Seminar: a nanobody on a helical, phenylalanine-rich surface

Let's start with the surface the binder covers. It is built mostly from helices, and it is greasy down the middle, with phenylalanines, an isoleucine and small aliphatic residues. Around that grease sit charges: arginines and a lysine on one side, a glutamate on another. A binder here has to bury the grease and answer the charges.

The surface belongs to a DUF4351 domain-containing protein from Cylindrospermopsis raciborskii. The binder is a nanobody, a single antibody domain that makes contact through its loops, CDR1 to CDR3, and some framework residues. Every structure and every outcome I describe is a model's computation; nobody has measured binding at the bench.

Target sequence: KNAIAFFSWIRDRFVKKAIAMVIRQLTRRLGELSEQRLGQIRQLSVPQLEALAESLLDFRQISDLEAWLK
Starting binder sequence: QVQLQESGGGLVQAGGSLRLSCTTSGLASSFDAISWFRQAPGEEREFVGAIDRESGRIDYADSVKGRFTISRDNAKNTFYLQMNSLKTEDTAVYYCAALGEDPDSPFRLADYWGQGTQVTVSS

Structure prediction before any mutation:
Amino acid sequence: KNAIAFFSWIRDRFVKKAIAMVIRQLTRRLGELSEQRLGQIRQLSVPQLEALAESLLDFRQISDLEAWLK
Amino acid sequence: QVQLQESGGGLVQAGGSLRLSCTTSGLASSFDAISWFRQAPGEEREFVGAIDRESGRIDYADSVKGRFTISRDNAKNTFYLQMNSLKTEDTAVYYCAALGEDPDSPFRLADYWGQGTQVTVSS
């Protein structure tokens, strides 16, 4: 029981850092993101974050991100 | 290549002490936790304790709290489990494990396990 909570917390902390890195990469490519878009990204699952990290390499403008999120 | 190797197991009388070592390689500074588990024959693997790399927080299972101490060697990639006031119910194979970066995904952590070391506590 304690092990499950302990490791779950550490894995969640790791995911939050991964989200921050994706946001940093998006900001470098597209400029500042709205709070709406930031909120959407923070709610993505790990598989979705992985997919976004691959797709963002091809993004050229904010509408690319907006389309991906829909 | 991540590798963990336990050592220090053996036979000890109840009430005695034993120190286990876990030597890590290939983890460098990228692990998030080091932990100890144990498994007695016919039982599920049981959490013993863990240390969080970032905060230094150490958690123990209730069954060992106050008797077992986790520590690390600042100069080496080695972690210890000091076991005092040993009881026959502590008899088990002890494993160290690491939670580190998954080689297949930088968005995930993977579990890495040692081979185990036998601890036998006789009455």
């Amino acid at each position: 029981k304690n092990a499950i909570a302990f490791f779950s917390w550490i894995r969640d902390r790791f995911v939050k850092k991964a989200i921050a890195m994706v946001i940093r990469q998006l900001t470098r490519r597209l400029g500042e993101l709205s709070e709406q878009r930031l909120g959407q990204i923070r709610q993505l699952s790990v598989p979705q974050l992985e997919a976004l990290a691959e797709s963002l390499l091809d993004f050229r403008q904010i509408s690319d991100l907006e389309a991906w999120l829909k | 290549q991540v590798q963990l190797q336990e050592s220090g197991g053996g036979l000890v009388q109840a009430g005695g002490s034993l120190r286990l070592s876990c030597t890590t390689s290939g983890l460098a500074s990228s692990f998030d936790a080091i932990s100890w588990f144990r498994q007695a024959p016919g039982e599920e693997r049981e959490f013993v304790g863990a240390i969080d790399r970032e905060s230094g927080r150490i958690d123990y299972a209730d069954s060992v709290k106050g008797r077992f101490t986790i520590s690390r060697d600042n100069a080496k990639n080695t972690f210890y489990l000091q076991m005092n006031s040993l009881k026959t119910e502590d008899t088990a194979v002890y494993y160290c494990a690491a939670l580190g970066e998954d080689p297949d995904s930088p968005f995930r952590l993977a579990d890495y396990w040692g081979q185990g070391t036998q601890v036998t506590v006789s009455s």

Residues are counted straight along each chain, not by an antibody scheme. In the starting model, the binder's Phe107 and Leu109, both in CDR3, cover the target's Ala18, Val22 and Phe14. Its Arg108 pairs with the target's Glu50, while its Asp52 and Glu54, in CDR2, answer the target's Arg13 and Lys17. Each step below edits the template, meaning the best design so far.

1. With G100A, the binder's predicted hold on the target tightens by a large margin. Position 100 is in CDR3, and neither the old glycine nor the new alanine steadily touches the target. The changes are nearby: the binder's Ala50 now also meets the target's Phe7, and its Glu101 reaches Phe14, while its Asp32 gives up a salt bridge to Arg13. Alanine is less flexible than glycine, so a steadier loop is a reasonable inference. The template now carries G100A.

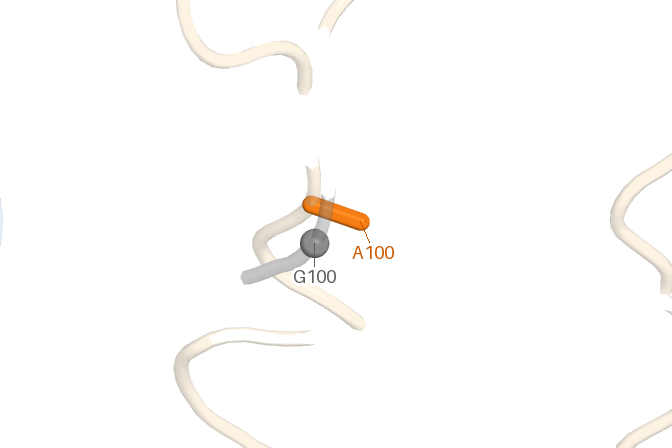
Close-up of G100A, with the old side chain in gray and the new one in orange; no target residue is close enough to be drawn. Dashes in these pictures mark polar contacts in a single prediction; a bond that most other predictions lack is treated as absent in the text.

2. Note re D59W: it is predicted to weaken affinity for the target, plainly. In CDR2, the binder's Asp59 rests on the target's Phe6. Trp59 covers more, touching Ala5, Phe6 and Trp9, and the binder's Asp32 gains salt bridges to Arg13 and Lys17. But the binder's Phe47 and Ala50 lose Phe7, and its Asp52 loses its packing on Phe6. Perhaps the bulky ring gains its contacts at its neighbors' expense. The template keeps Asp59.

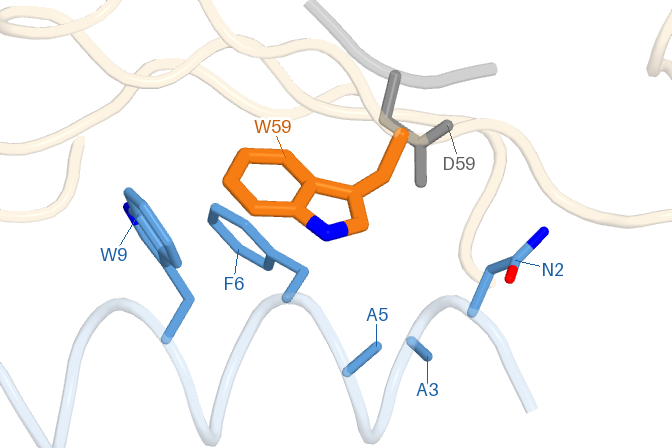
Close-up of D59W with the target's Asn2, Ala3, Ala5, Phe6 and Trp9.

3. Annotation // L109F // probably a much worse binder, by prediction. Leu109, in the binder's CDR3, nestles against the target's Arg11 and Phe14. With phenylalanine there, the model no longer settles on a trustworthy arrangement, so there are no new contacts to interpret. Phenylalanine is larger than leucine, and may simply be too big for this spot. Leu109 stays.

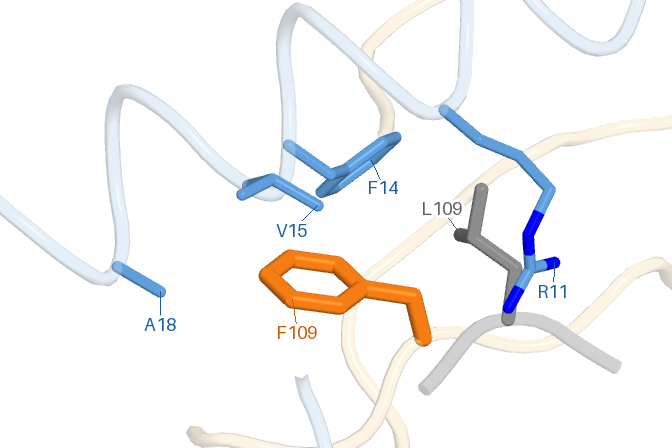
Close-up of L109F with the target's Arg11, Phe14, Val15 and Ala18.

4. It is S35V that is being evaluated, and the resulting binder is predicted to be a far looser one than the template. Ser35, in CDR1, only grazes the target's Phe7; Val35 presses on both Phe6 and Phe7. Yet the binder's Phe47 and Ala50 let go of Phe7, and Asp52 leaves Phe6. Valine is bulkier than serine, so it may crowd out these neighbors. The edit is dropped.

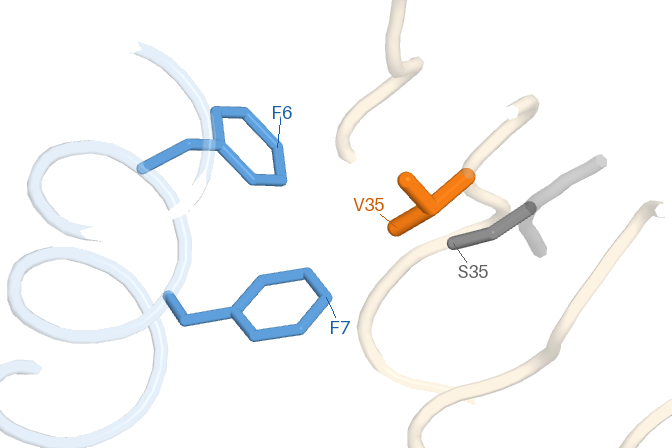
Close-up of S35V with the target's Phe6 and Phe7.

5. If you make L99F/D111L in this binder, predicted binding to the target goes down, and a long way. Both positions are in CDR3. Leu99 lightly touches the target's Phe7, Ile10 and Arg11, and Phe99 packs on Phe7. Asp111 has a salt bridge to the target's Arg11, whereas Leu111 finds no steady partner. The binder's Asp32 gains salt bridges to Arg13 and Lys17, but its Ala50 loses Phe7 and its Arg108 loses Val46. With two edits at once, we can't say which does the damage. The template is unchanged.

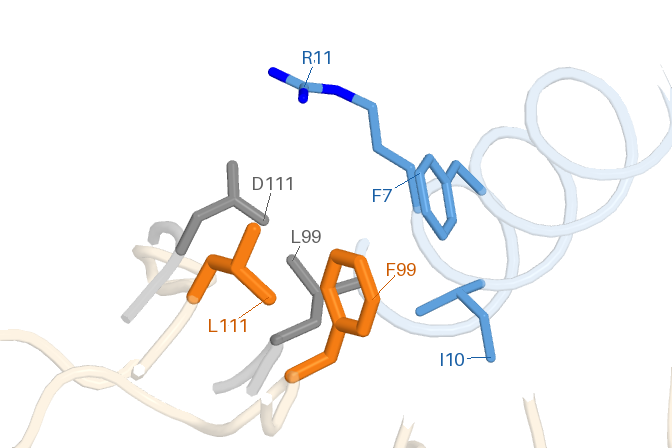
Close-up of L99F/D111L with the target's Phe7, Ile10 and Arg11.

6. If I had to sum up I51R in a word, it'd be neutral, as far as the model can tell. Residue 51, in CDR2, is at the fringe of the contact, and both isoleucine and arginine do no more than brush the target's Phe6. The binder's Leu109 gains a hydrogen bond from its backbone to Arg11, with no visible benefit. A side chain that touches so little probably has little to say. Ile51 stays.

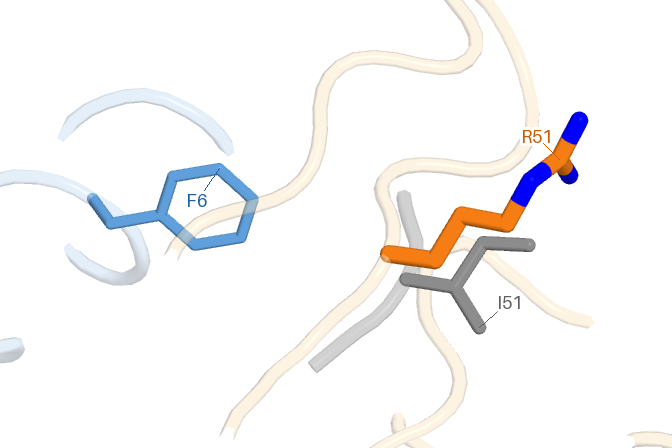
Close-up of I51R with the target's Phe6.

7. With A50Y/P106S, the predicted hold on the target loosens greatly. Ala50, in CDR2, sits on the target's Phe6 and Phe7; Pro106, in CDR3, skims Phe14 and Ala18. The edited binder is modelled in a different pose, where Tyr50 packs on Trp9 and Asp12 and hydrogen-bonds to Asp12, while Ser106 comes near Arg24. Tyrosine is far larger than alanine and may not fit the original arrangement, though the proline edit could share the blame. Neither is kept.

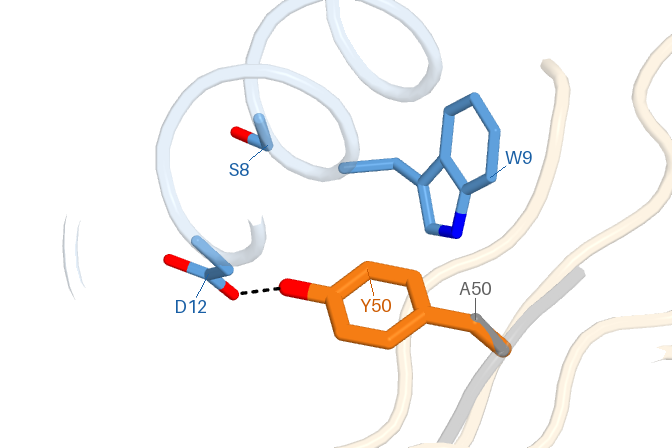
Close-up of A50Y, the old binder laid onto the new pose, with the target's Ser8, Trp9 and Asp12.

8. Note re F107Y: a large predicted loss of affinity for the target. Phe107, in CDR3, is buried among the target's Ala18, Val22, Leu49, Glu50 and Ala53. Tyr107 turns up elsewhere, in a different pose, against Ala20, Ile23 and Arg24, with a backbone hydrogen bond to Arg24. Tyrosine is phenylalanine plus a polar hydroxyl, and that group is probably unwelcome in a mostly greasy pocket. Phe107 remains.

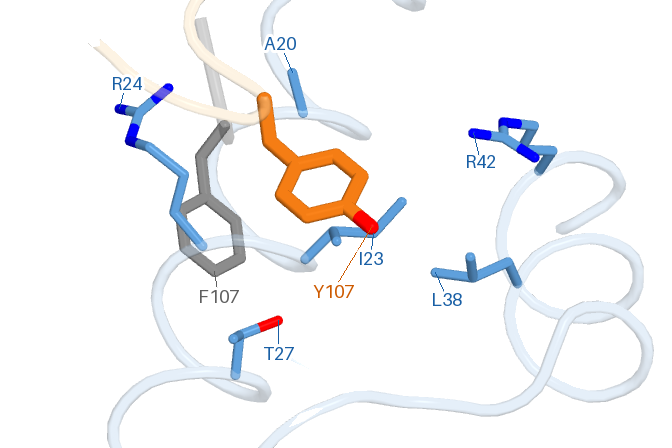
Close-up of F107Y, the old binder laid onto the new pose, with the target's Ala20, Ile23, Arg24, Thr27, Leu38 and Arg42.

9. Annotation // F107R/R108A // probably a much worse binder, again by prediction. The template's Phe107 fills the greasy pocket, and its neighbor Arg108 packs on the target's Val46 and pairs with Glu50. After the edits, the model offers no arrangement worth trusting. Charge has entered the grease and the partner for Glu50 has gone; either could be responsible, and the pair can't be separated. Both original residues stay.

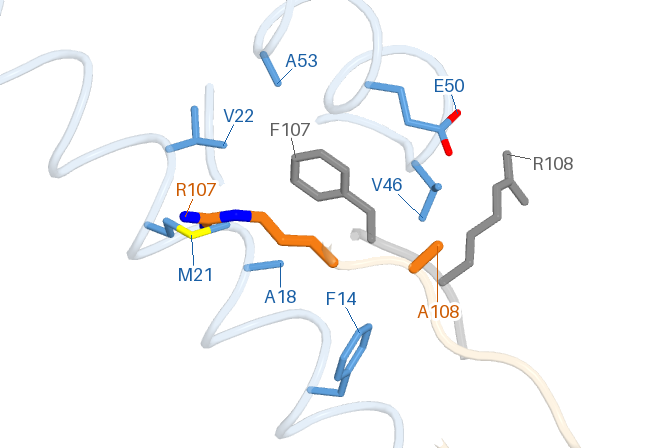
Close-up of F107R/R108A, laid onto the earlier design's pose, with the target's Phe14, Ala18, Met21, Val22, Val46, Glu50 and Ala53.

10. It is L109T that is being evaluated, and the result is predicted to be a far looser binder than the template. We are back at the CDR3 leucine that lies on the target's Arg11 and Phe14. With threonine, the modelled complex again becomes unreliable. Threonine is smaller and more polar than leucine, so it likely offers Phe14 a poorer surface. The template still has Leu109.

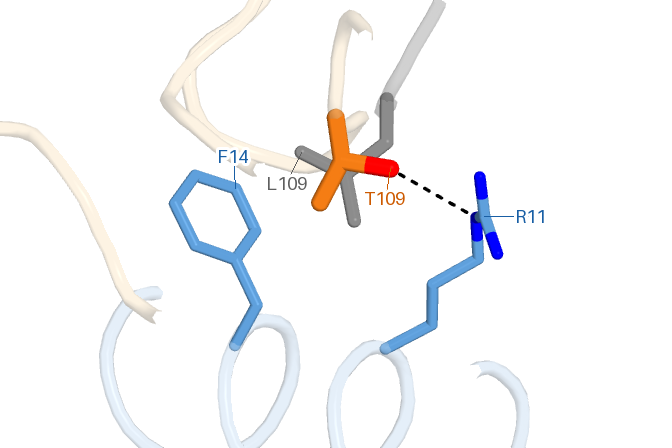
Close-up of L109T with the target's Arg11 and Phe14.

11. If you make F107L in this binder, predicted binding goes down, plainly though not drastically. Leu107 still packs on the target's Ala18, Leu49 and Glu50, but no longer on Val22 or Ala53. Nearby, the binder's Ser105 loses its hydrogen bond to Glu50, while Arg108 gains packing there. Leucine is greasy but smaller than phenylalanine, so it probably fills the pocket less well. Phe107 holds its place.

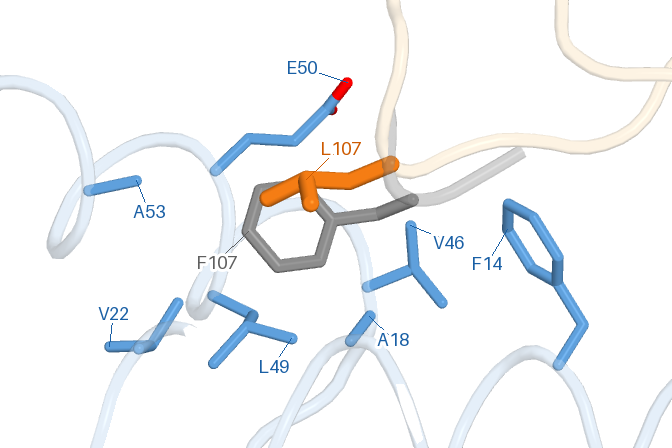
Close-up of F107L with the target's Phe14, Ala18, Val22, Val46, Leu49, Glu50 and Ala53.

12. If I had to sum up L99F in a word, it'd be worse, on a plain prediction. Here is the CDR3 edit from step 5 on its own. Phe99 packs on the target's Phe6, Phe7 and Ile10, where Leu99 only grazed, but the whole pose shifts. The binder's Phe47 and Ala50 lose Phe7, even as its Asp32 gains a salt bridge to Lys17. The larger ring probably pushes the binder off its preferred seat. Leu99 stays.

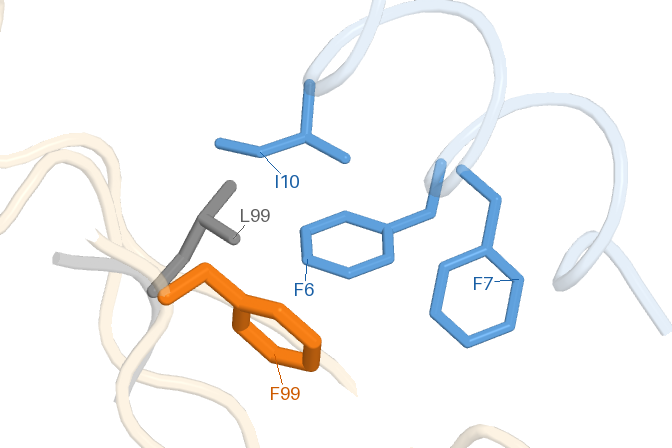
Close-up of L99F, the old binder laid onto the new pose, with the target's Phe6, Phe7 and Ile10.

13. With E101A, the binder's predicted hold loosens, plainly. Glu101, in CDR3, lies against the target's Phe14, and Ala101 has no steady contact. The binder's Ser35 and Phe37 now pack on Phe7, which evidently doesn't compensate. Alanine's short side chain probably can't cover Phe14. The edit is not carried forward.

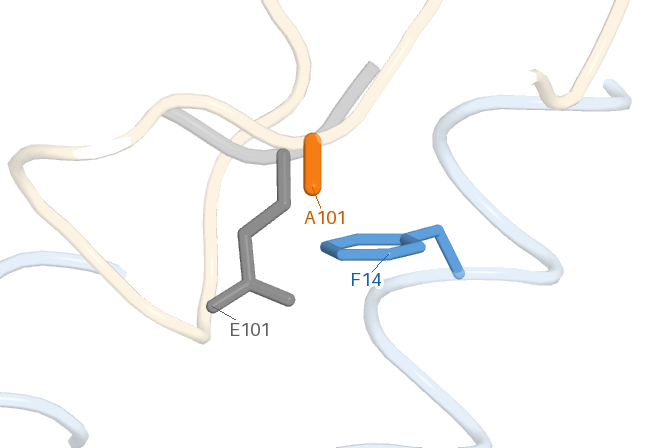
Close-up of E101A with the target's Phe14.

14. Note re L99F/F107W: affinity for the target is predicted to weaken greatly. Trp107 touches everything Phe107 did, plus Met21 and Val46, while Phe99 behaves as in step 12, shifted pose included. L99F alone costs less than this, so tryptophan probably adds harm, at least in this company. The contacts at 107 don't show why. The template keeps Leu99 and Phe107.

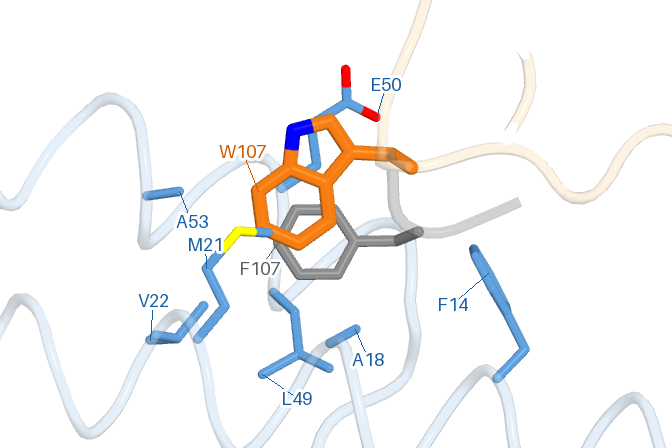
Close-up of F107W with the target's Phe14, Ala18, Met21, Val22, Leu49, Glu50 and Ala53.

15. Annotation // D111M // probably a better binder, by a plain predicted margin. The salt bridge from the binder's Asp111 to the target's Arg11 disappears, and Met111 packs on Phe7 instead. The binder's Ser35 and Phe37 join it on Phe7, and Leu99 settles on Ile10. A greasy side chain suits an aromatic neighbor, which may outweigh the lost charge pair. D111M enters the template alongside G100A.

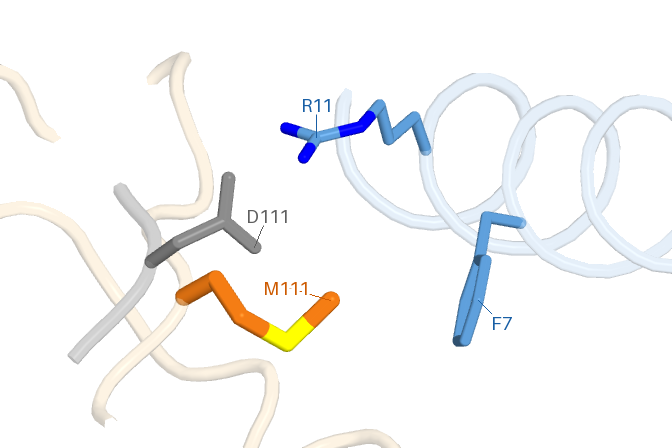
Close-up of D111M with the target's Phe7 and Arg11.

16. It is F31I that is being evaluated, and the result is predicted to bind about as tightly as the template. Residue 31 is in CDR1, and neither phenylalanine nor isoleucine makes steady contact with the target. With nothing gained or lost at the interface, a flat result is unsurprising. The template keeps Phe31.

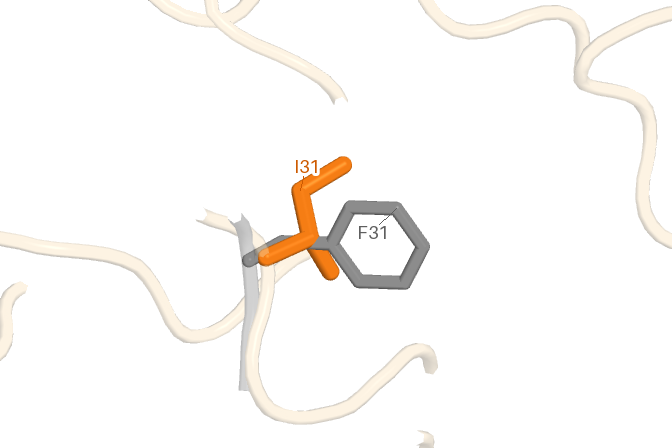
Close-up of F31I; no target residue is close enough to be drawn.

17. If you make D32A/E101P in this binder, predicted binding to the target goes up, plainly. Asp32, in CDR1, rests on the target's Ile10; Ala32 merely grazes Ile10 and Arg13. In CDR3, Pro101 keeps the packing on Phe14 that Glu101 had, and the binder's Ser105 now packs on Glu50. Proline is stiff and may steady the loop, but the edits came together, so neither earns the credit alone. Both join the template.

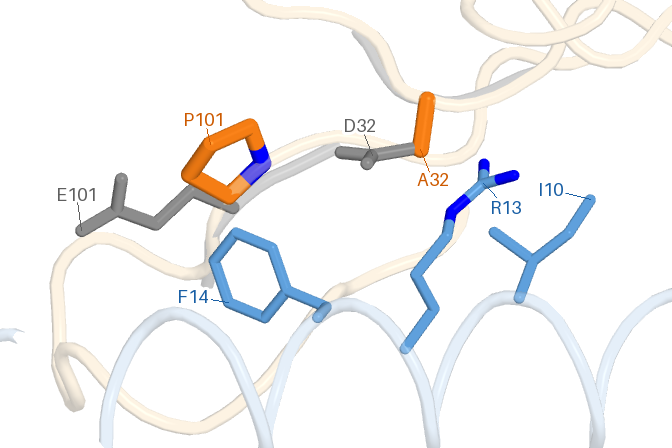
Close-up of D32A/E101P with the target's Ile10, Arg13 and Phe14.

18. If I had to sum up I58T in a word, it'd be neutral, in the model's estimate. Ile58, in CDR2, has no steady contact, and Thr58 just grazes the target's Phe6. The binder's Arg57 loses its packing on Phe6, at no visible cost. The position seems too peripheral to matter much. Ile58 stays.

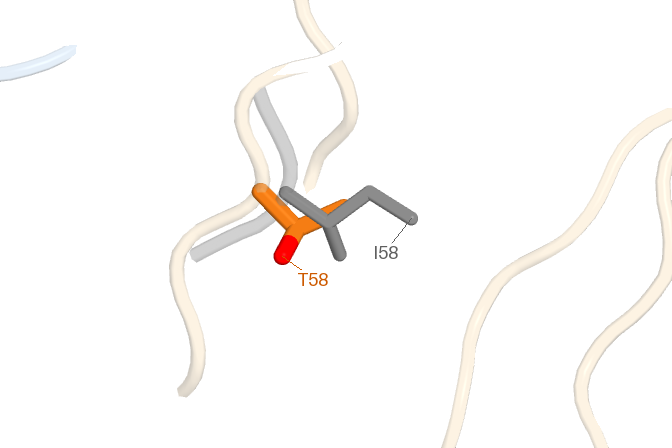
Close-up of I58T; no target residue is close enough to be drawn.

19. With L109G/A110V, the predicted hold loosens greatly. In this template, Leu109 packs on the target's Arg11 and Phe14 and also makes a backbone hydrogen bond to Arg11. Gly109 keeps that bond but loses the packing, having no side chain to offer. Val110 only skims Arg11, where Ala110 had no steady contact. The binder's Phe107 also loses Val22 and Ala53. The missing leucine side chain is the likelier culprit, though the valine isn't cleared. Neither edit is kept.

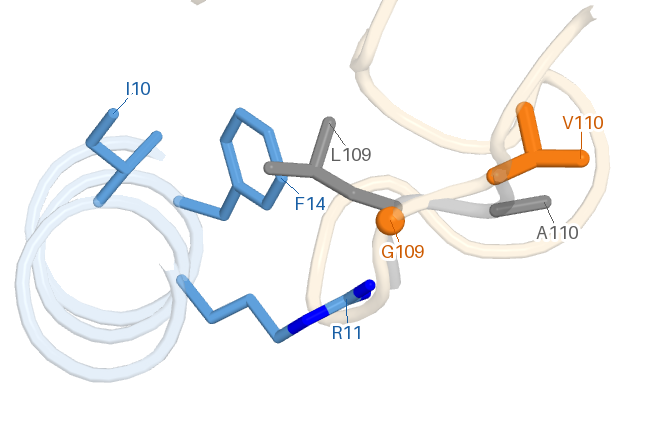
Close-up of L109G/A110V with the target's Ile10, Arg11 and Phe14.

The overall best is therefore the template from step 17, carrying G100A, D111M and D32A/E101P. It is predicted to bind far better than the starting design.

Final binder sequence: QVQLQESGGGLVQAGGSLRLSCTTSGLASSFAAISWFRQAPGEEREFVGAIDRESGRIDYADSVKGRFTISRDNAKNTFYLQMNSLKTEDTAVYYCAALAPDPDSPFRLAMYWGQGTQVTVSS

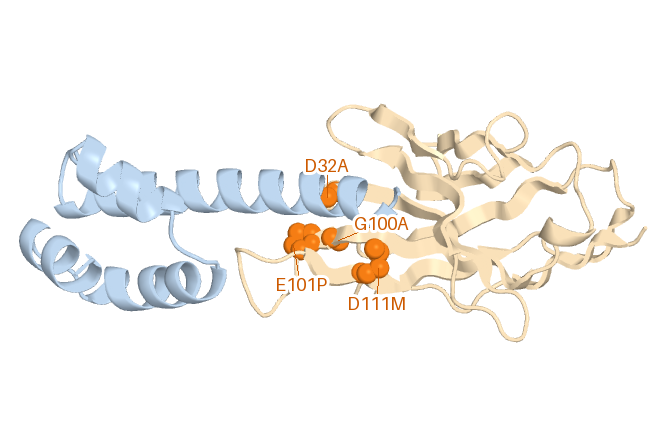
The whole final complex, with the target in pale blue, the binder in pale orange, and the side chains that differ from the start as orange spheres.

So what does this target want from a binder? The predictions favor a greasy CDR3 anchored at two positions. At 107 they favor phenylalanine: leucine and tyrosine both lose, and arginine and tryptophan lose in company with other edits. At 109 they favor leucine, since phenylalanine and threonine fail outright and glycine fails alongside a second edit.

Around the target's Phe6 and Phe7, the predictions favor restraint. Serine at 35, aspartate at 59 and leucine at 99 all outdo bulkier replacements, and alanine at 50 probably does too, though its one test was shared. New contacts there often come with the loss of old ones. Methionine at 111 is the welcome exception, a greasy side chain that finds Phe7.

Position 101 should keep touching Phe14, as glutamate and proline do and alanine does not. Alanine at 100 helps without touching the target, while alanine at 32 is proven only together with proline at 101. Arginine at 108, facing Glu50, and the acids at 52 and 54, facing Arg13 and Lys17, look sensible by charge, but none was tested alone. Positions 31, 51 and 58 appear tolerant, at least of the single change tried at each.

What to avoid, then, is polarity or charge in the 107 pocket, a trimmed or swollen side chain at 109, and extra bulk beside Phe6 and Phe7 that costs the binder its existing contacts.